# Editing a minibinder against a Marinilabiliales protein

The target was the NADH:ubiquinone oxidoreductase intermediate-associated protein 30 domain-containing protein from a Marinilabiliales bacterium.

Target sequence: MINLILIINLLIIPPDYNYTIDFGQNKNGEDWVVVVDGVMGGLSTSSSLLSENTIHFKGNISLENNGGFAALRGPKNNMDYSAYSNLEIRYRSKGQAFGIRFLKWDQFFMPYLKKTFDETSWEWKTVNISLNEFKEYILNNERDKKIDANDFDDISRLGIIVSNKKEGDFELEIDYIKLN

Starting binder: QKLNVKPTDKFEAIFDILEVLEKTEDKAIIRVKLTYDDDGDKEVFNLILYLKKEDDGVKVEYVQQENGDKTAAQPGEDSSSEVLKQLFEMAQAQ

Predicted structure:
């Protein structure tokens, strides 16, 4: 009557279809580096700080001396993101919009993928977007092409940038960035 | 006076220095034709690069497109210093 086959399988868990950067002092974010236009003679200022569960990125944008950006650059990990479809970010911000960038290489002339996110008047928001809403840029010029999964297959770093041709203060606090 | 850079199997960039507009021991301003080939997607830019030599390498201060738009260098790069060093040395050799 009863065929009992007890099979204890050690499942090899497939690669995680979610990739999460969960910011915080004992989590992620110590290897994210502030870069401002001072490396090129600009006068913008910025700083970052890890809290228990967030990264805080703030500063002042100056357009003097052909400057006008502040960036928070993630570590070089050379990842293939072509298996993901969506990006989710939980953040609050004020002062200016910011962009999330997928950088293809550490060379100034290499293309990058960018999507701009609105400031939230310092309210926490969770925003989920499709990766095909990103646009590709070379030297700050938007390329005229549709973005698909193959454009995400060779990414050297993630990054955050404030660059709106607008002077003034900005603040951004990020809880996490999730690809899925 | 061409510098060919192929950072990946799918991407090639060719810097053709057309003119050295200014140079000193630690500065070069060069007119460059930059040709991309990104997996068959080709694009050409005419640029003015403002290069500066510092103690830790060559940096690009500004990138100007010759259509009148002037922009800061692309944020986020930190060490394209070998490409920039080679461009700077090519400019000095003129």
């Amino acid at each position: 009557m009863i065929n009992l086959i007890l099979i204890i399988n050690l499942l090899i868990i497939p690669p995680d279809y979610n990739y999460t950067i969960d910011f915080g002092q004992n989590k992620n974010g110590e290897d994210w580096v502030v870069v401002v236009d001072g490396v090129m003679g600009g006068l913008s200022t910025s700083s970052s700080l890890l809290s228990e569960n967030t990264i805080h990125f703030k500063g002042n944008i100056s357009l003097e001396n052909n400057g006008g950006f502040a960036a928070l650059r993630g570590p070089k990990n050379n990842m293939d993101y072509s298996a993901y479809s969506n990006l989710e970010i939980r953040y609050r911000s004020k002062g200016q919009a910011f962009g999330i960038r997928f950088l293809k290489w550490d060379q100034f002339f290499m293309p990058y993928l960018k999507k701009t996110f609105d400031e939230t008047s310092w309210e926490w928001k969770t925003v989920n977007i499709s990766l095909n809403e990103f646009k590709e840029y070379i030297l700050n010029n938007e390329r005229d092409k549709k973005i698909d999964a193959n454009d995400f297959d060779d990414i050297s770093r993630l990054g955050i940038i404030v660059s709106n041709k607008k002077e003034g203060d900005f603040e951004l606090e990020i809880d996490y960035i999730k690809l899925n | 006076q061409k510098l060919n850079v192929k950072p990946t199997d799918k991407f090639e960039a060719i810097f053709d220095i057309l003119e050295v507009l200014e140079k000193t021991e630690d500065k070069a301003i060069i007119r460059v034709k930059l040709t991309y080939d990104d997996d068959g997607d080709k694009e050409v830019f005419n640029l003015i690069l403002y290069l500066k030599k510092e103690d830790d390498g060559v940096k690009v201060e500004y990138v100007q497109q010759e259509n009148g738009d002037k922009t800061a260098a692309q944020p986020g790069e930190d060490s394209s210093s070998e490409v920039l060093k080679q461009l700077f040395e090519m400019a000095q050799a003129q």

Every structure here, and every gain, loss or tie, is a computational estimate rather than a measurement.

1. T8V/F45T/S80A was strongly disfavored by the calculation. The model could not place this candidate reliably. Binder residues Thr8 and Ser80 had made little or no contact, whereas Phe45 had rested against target Ile138, Leu139 and Asn141. Replacing that broad ring with a small threonine was the likeliest cause.

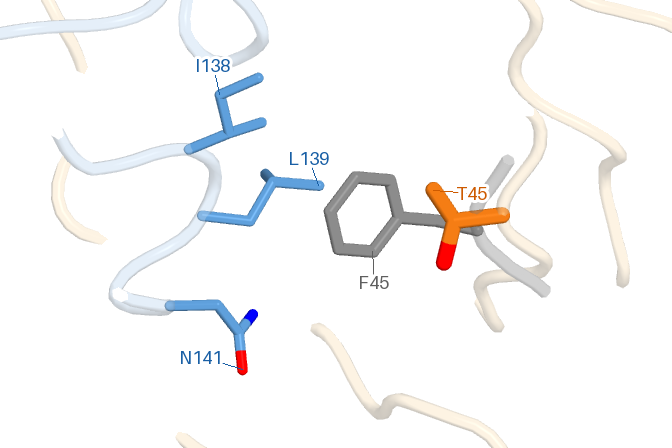
F45T near target Ile138, Leu139 and Asn141, with the candidate overlaid on the earlier pose (old side chain gray, new orange, target blue). Only one of the repeated predictions is pictured each time, with dashes for its possible hydrogen bonds; the text goes by what most predictions agree on, which may be fewer bonds.

2. K10G/Y36F left predicted binding about the same. Binder position 10 stayed clear of the target. Phe36 kept the tyrosine's contact with target Ile138 and also reached Pro111, suggesting that the hydroxyl was dispensable. The starting binder remained the parent sequence.

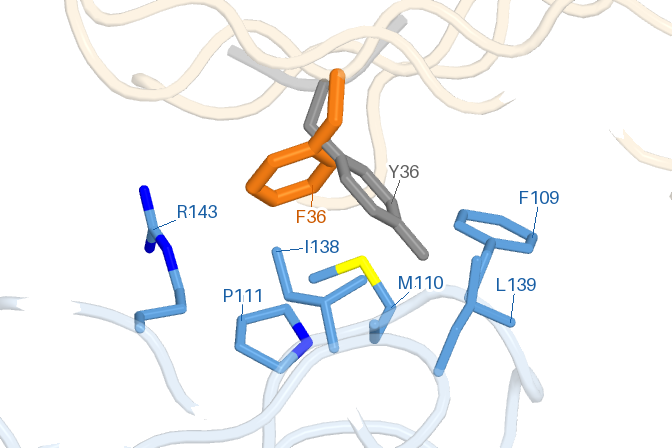
Y36F among target residues including Pro111 and Ile138.

3. F15I/E61R/K70R made no real difference to the calculation and was not kept. The binder's Ile15 held on to target Phe109 but lost Phe108. Arg61 traded packing against target Met40 for a hydrogen bond to the Val39 backbone, while Arg70 lay against target Asn66 as the lysine had.

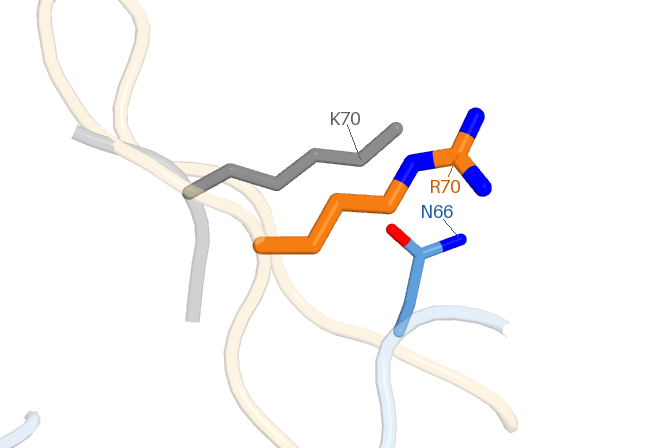
K70R beside target Asn66.

4. L34K/Y36R/A72L was predicted to bind far worse, and no dependable complex emerged. Binder Leu34 had grazed target Phe109 and Leu139, Tyr36 had leaned on Ile138, and Ala72 on Phe69. Bringing positive charges up to a greasy surface probably hurt, although the bulkier Leu72 may have contributed.

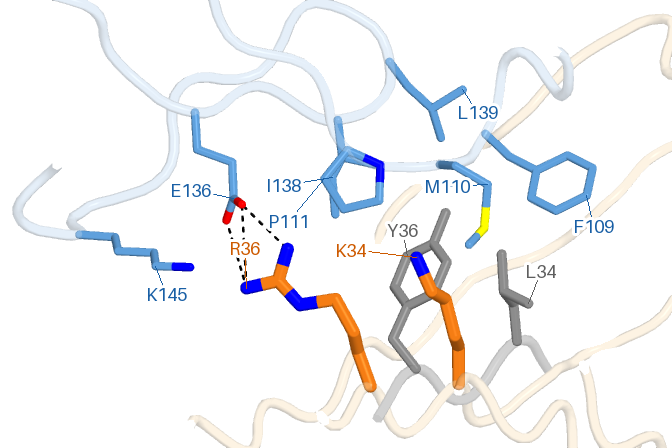
Y36R and L34K near target Phe109, Ile138 and Leu139.

5. With Q74L/S79Y/S80E, predicted binding held roughly level, so the parent sequence stayed. Binder Gln74 had only brushed target Arg101 and Tyr112, and the leucine settled against Asn140. Tyr79 and Glu80 added little, while binder Pro7 and Glu77 lost touch with target Trp105 and Phe108, respectively.

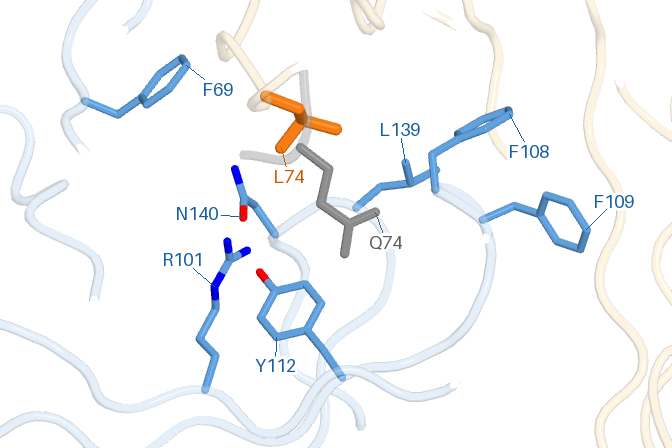
Q74L with target Arg101, Tyr112 and Asn140.

6. F11L/F15R/E61R was less likely to bind, by the model. Binder Phe11 had covered target Phe109, Met110 and Pro111, but leucine reached only Phe109. Arg15 gave up the target's Phe108 and Phe109, and Arg61 found no stable partner. Stripping aromatic rings from this hydrophobic loop plausibly explained the decline.

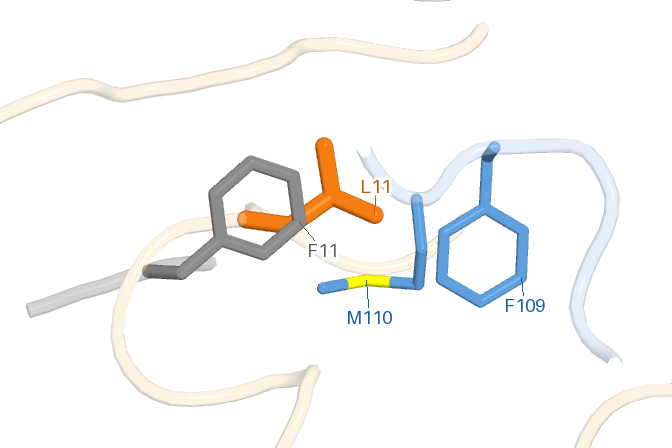
F11L near target Phe109 and Met110, with the old binder overlaid on the new pose.

7. The calculation was indifferent to G76S/E77Y/S79M, which was set aside. The binder lost the backbone hydrogen bond from position 76 to target Arg73, and the packing of position 77 against Gln107 and Phe108. New contacts with target Met40, from Met79 and Tyr62, may have compensated.

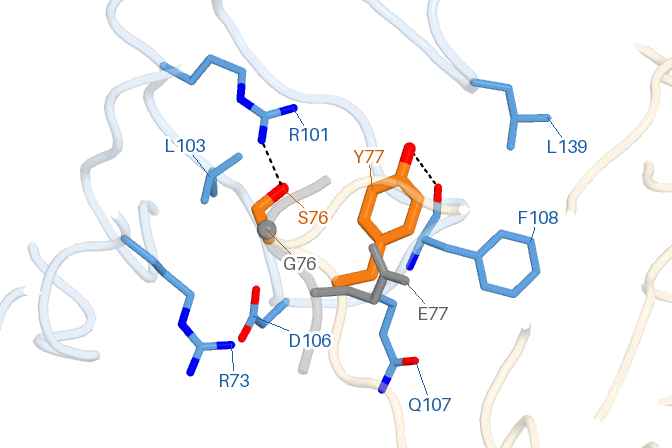
E77Y and G76S near target Arg73, Asp106, Gln107 and Phe108.

8. K10F/K59R/G76L neither strengthened nor weakened predicted binding appreciably, and the parent sequence stood. None of the new side chains engaged the target consistently. Binder position 76 again lost its hydrogen bond to target Arg73, which suggested that this bond was expendable.

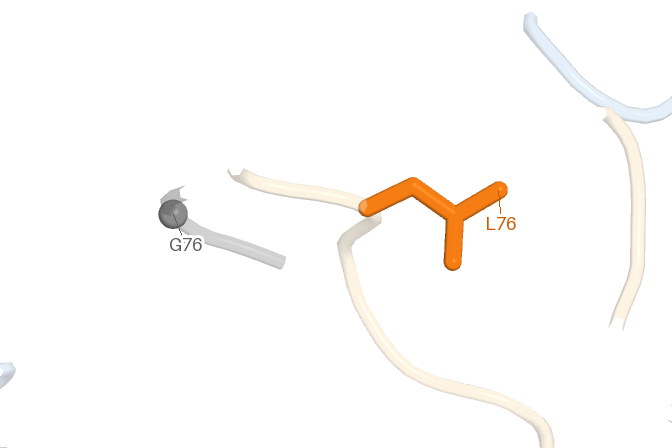
G76L with the old binder overlaid on the new pose and no target residue near enough to draw.

9. Y62Q/Q74M/D78Y was predicted to bind far better and became the parent sequence. The binder shifted, and its flexible Met74 lay along target Leu139 and Asn140. Tyr78 exchanged a salt bridge with target Arg73 for packing against Val35, while Gln62 loosened the contact with Asn66. Binder Gln65 moved its hydrogen bond from the target's Leu139 backbone to that of Asn140. Better nonpolar packing may have driven the gain, but no edit was tested alone.

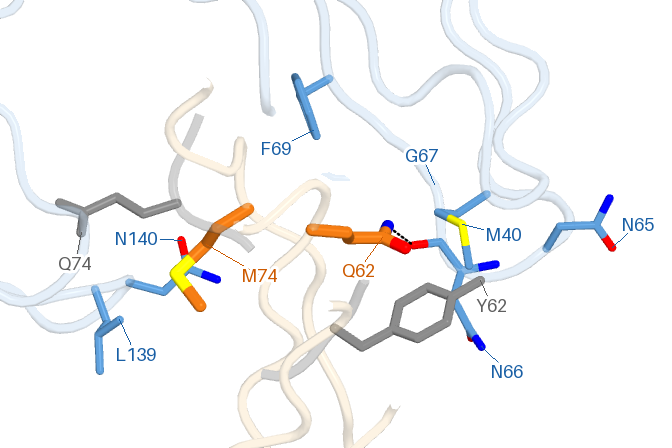
Q74M and Y62Q near target Met40, Asn66, Leu139 and Asn140.

10. F45Y/Y50W was disfavored relative to the new parent sequence. Binder Tyr45 kept target Leu139 and Asn141 but lost Ile138, and Trp50 lost the tyrosine's contact with Met40. The pose moved, breaking binder Gln65's bond to the target's Asn140 backbone. Either enlarged side chain may have fitted poorly.

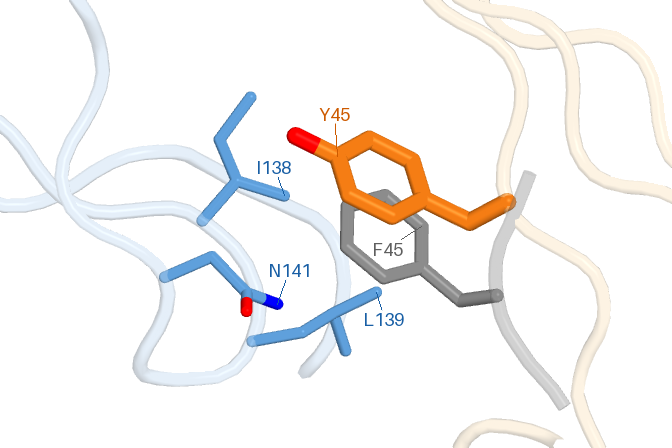
F45Y against target Ile138, Leu139 and Asn141.

11. F45M/Q65L/E77K was much less likely to bind, by the model, which found no convincing placement. The binder gave up the Phe45 ring and Gln65's hydrogen bonds to target Asn140 and Asn141, which leucine cannot make. It also reversed the charge of Glu77, which had touched target Asp106, Gln107 and Phe108. Any of these could have mattered.

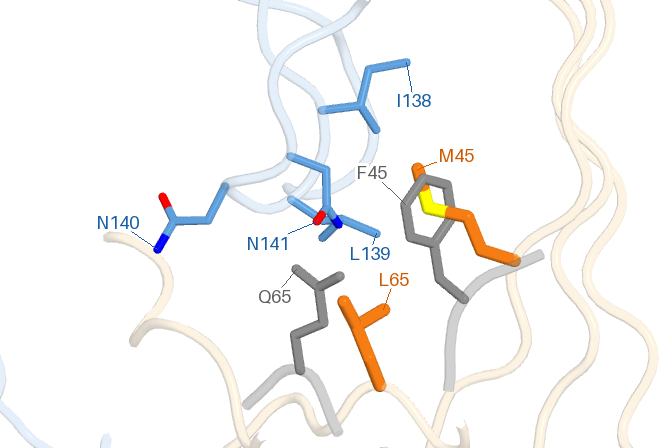
F45M and Q65L beside the target's Ile138 to Asn141 stretch.

12. F11L/A73D was predicted to weaken binding. As the pose shifted, binder Leu11 retained target Trp105 and Pro111 but lost Met110. Asp73 dropped the alanine's contact with target Gly67, perhaps because a carboxylate is costly to bury there. New salt bridges to target Arg143 and Lys165 did not rescue the candidate.

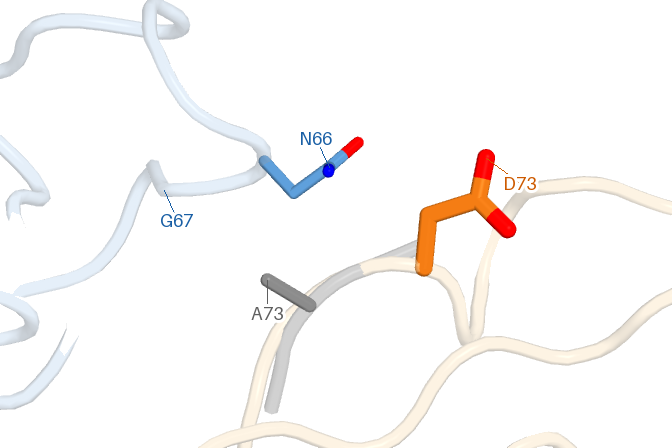
A73D near target Asn66 and Gly67.

13. The calculation disfavored Y36K/L84K. Binder Lys36 still touched target Ile138 but brought its positive charge close to Arg143, and Lys84 lost the leucine's light contact with Phe108. Repulsion was a plausible cause, consistent with the result for Y36R in candidate 4.

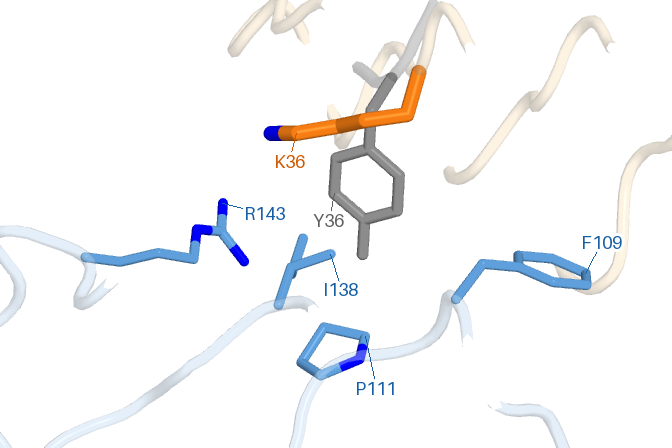
Y36K near target Ile138 and Arg143.

14. Y36I/A73S was predicted to strengthen binding and became the parent sequence. Binder Ile36 preserved the contact with target Ile138 using a compact, uncharged side chain. Ser73 stayed against target Gly67 and added a hydrogen bond to the Asn66 backbone. A small hydroxyl seemed to suit this loop better than aspartate had, though both edits shared the credit.

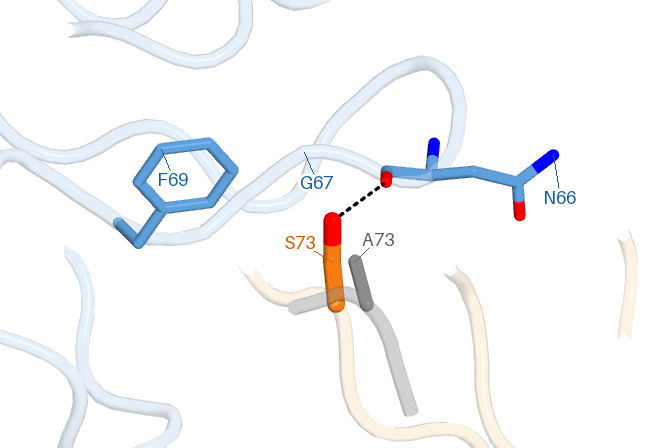
A73S with target Asn66, Gly67 and Phe69.

15. D37N/A72I/E77D was favored by the calculation and was carried forward. Binder Ile72 extended the alanine's contact with target Asn140 to Lys165. The shorter Asp77 no longer packed against target Phe108 but kept a hydrogen bond to its backbone, and neighboring Tyr78 gained a backbone bond to target Asp106. Asn37 made no lasting contact. A snugger fit at positions 72 and 78 may have accounted for the gain.

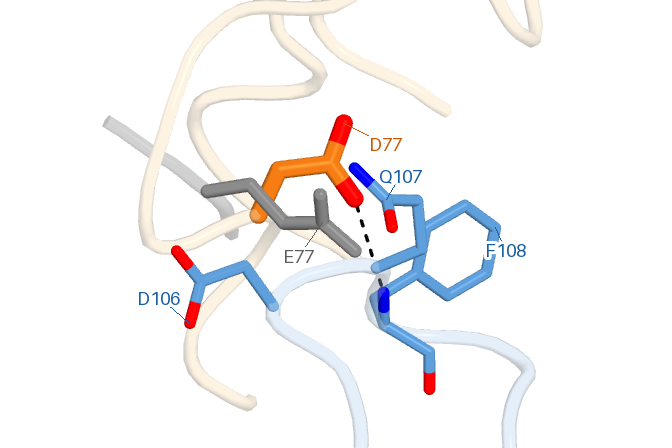
E77D beside target Asp106, Gln107 and Phe108.

16. Y50M/V63Y/S79E was about as likely to bind as the parent sequence, by the model, and was not adopted. Binder Met50 covered target Val39 and Met40 as tyrosine had, and Tyr63 added Leu139 to its Phe108 contact. Glu79 formed salt bridges with target Lys76 and Arg157, but replaced a hydrogen bond to Asp106 with a like-charge encounter. These effects may have cancelled.

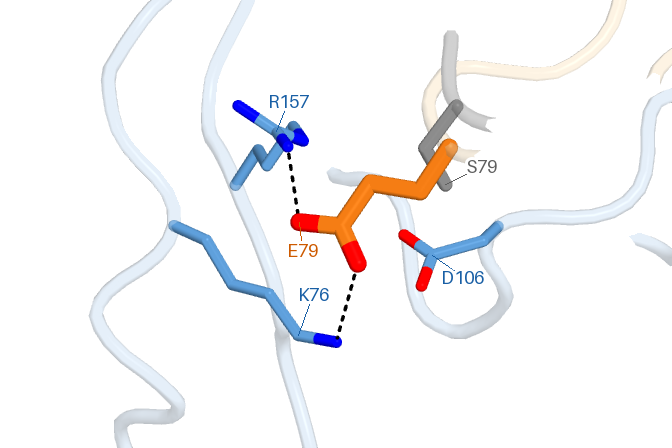
S79E among target Lys76, Asp106 and Arg157.

17. A13L/I36F was predicted to bind worse. Both binder side chains touched more of the target, Leu13 adding Met110 and Phe36 reaching Pro111, Ile138 and Arg143. However, the pose shifted, pulling binder Pro7 and Phe11 off target Phe109. Since Phe36 had been tolerated in candidate 2, crowding from Leu13 or from the pair seemed likelier than a problem with the ring itself.

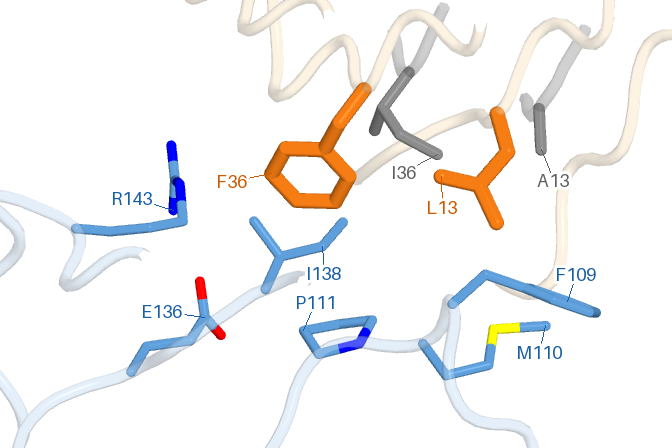
I36F and A13L near target Phe109, Met110, Pro111 and Ile138.

18. E61Q/M74R/S79L was predicted to weaken binding greatly. Binder Arg74 kept target Leu139 but lost Asn140 and sat near the positive Arg101, a likely source of repulsion. Gln61 loosened the contact with target Val39. Leu79 packed against target Arg73, Asp106 and Arg157, but could not replace the serine's hydrogen bond to Asp106.

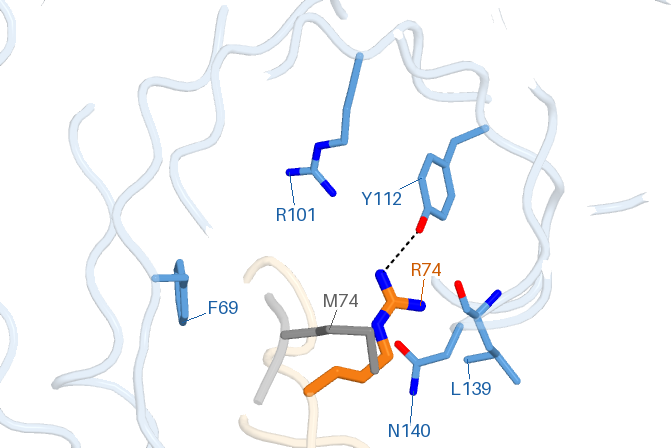
M74R near target Arg101, Leu139 and Asn140.

Candidate 15 was the best overall and was predicted to bind far better than the starting binder. It carried Y36I/D37N/Y62Q/A72I/A73S/Q74M/E77D/D78Y.

Final binder: QKLNVKPTDKFEAIFDILEVLEKTEDKAIIRVKLTINDDGDKEVFNLILYLKKEDDGVKVEQVQQENGDKTISMPGDYSSSEVLKQLFEMAQAQ

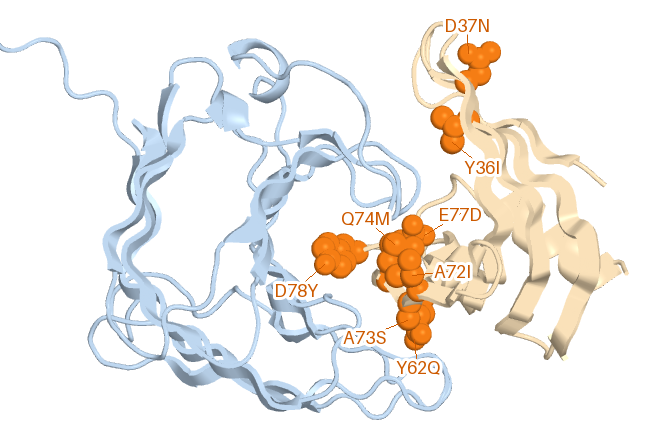
The whole final complex, with the target pale blue, the binder pale orange and side chains that differ from the start as orange spheres.

For this target, the predictions favored hydrophobic cover over two loops. Binder Pro7, Phe11, Ala13 and Phe15 gathered around target Phe109, with Leu47, Leu49, Val60 and Val63 against Phe108. Binder Phe45 and Met74 covered the target's Ile138 to Asn141 stretch, and Ile72 bridged Asn140 and Lys165. Every candidate that replaced Phe11 or Phe45 was disfavored, though always alongside other edits.

Around that packing, the model favored short or neutral hydrogen-bonding side chains on the binder: Gln65 for target Asn140 and Asn141, Ser73 for the Asn66 backbone, and Asp77 for the Phe108 backbone. Binder Tyr78 supplied an aromatic ring among target Arg73, Leu103 and Arg157, while Asp38 and Glu43 paired with Arg143.

The predictions argued against positive charge at binder positions 36 and 74, near target Arg143 and Arg101, and against aspartate at 73 or added bulk at 13 and 36 together. Extra contacts and salt bridges did not reliably improve predicted binding, especially when existing packing was lost.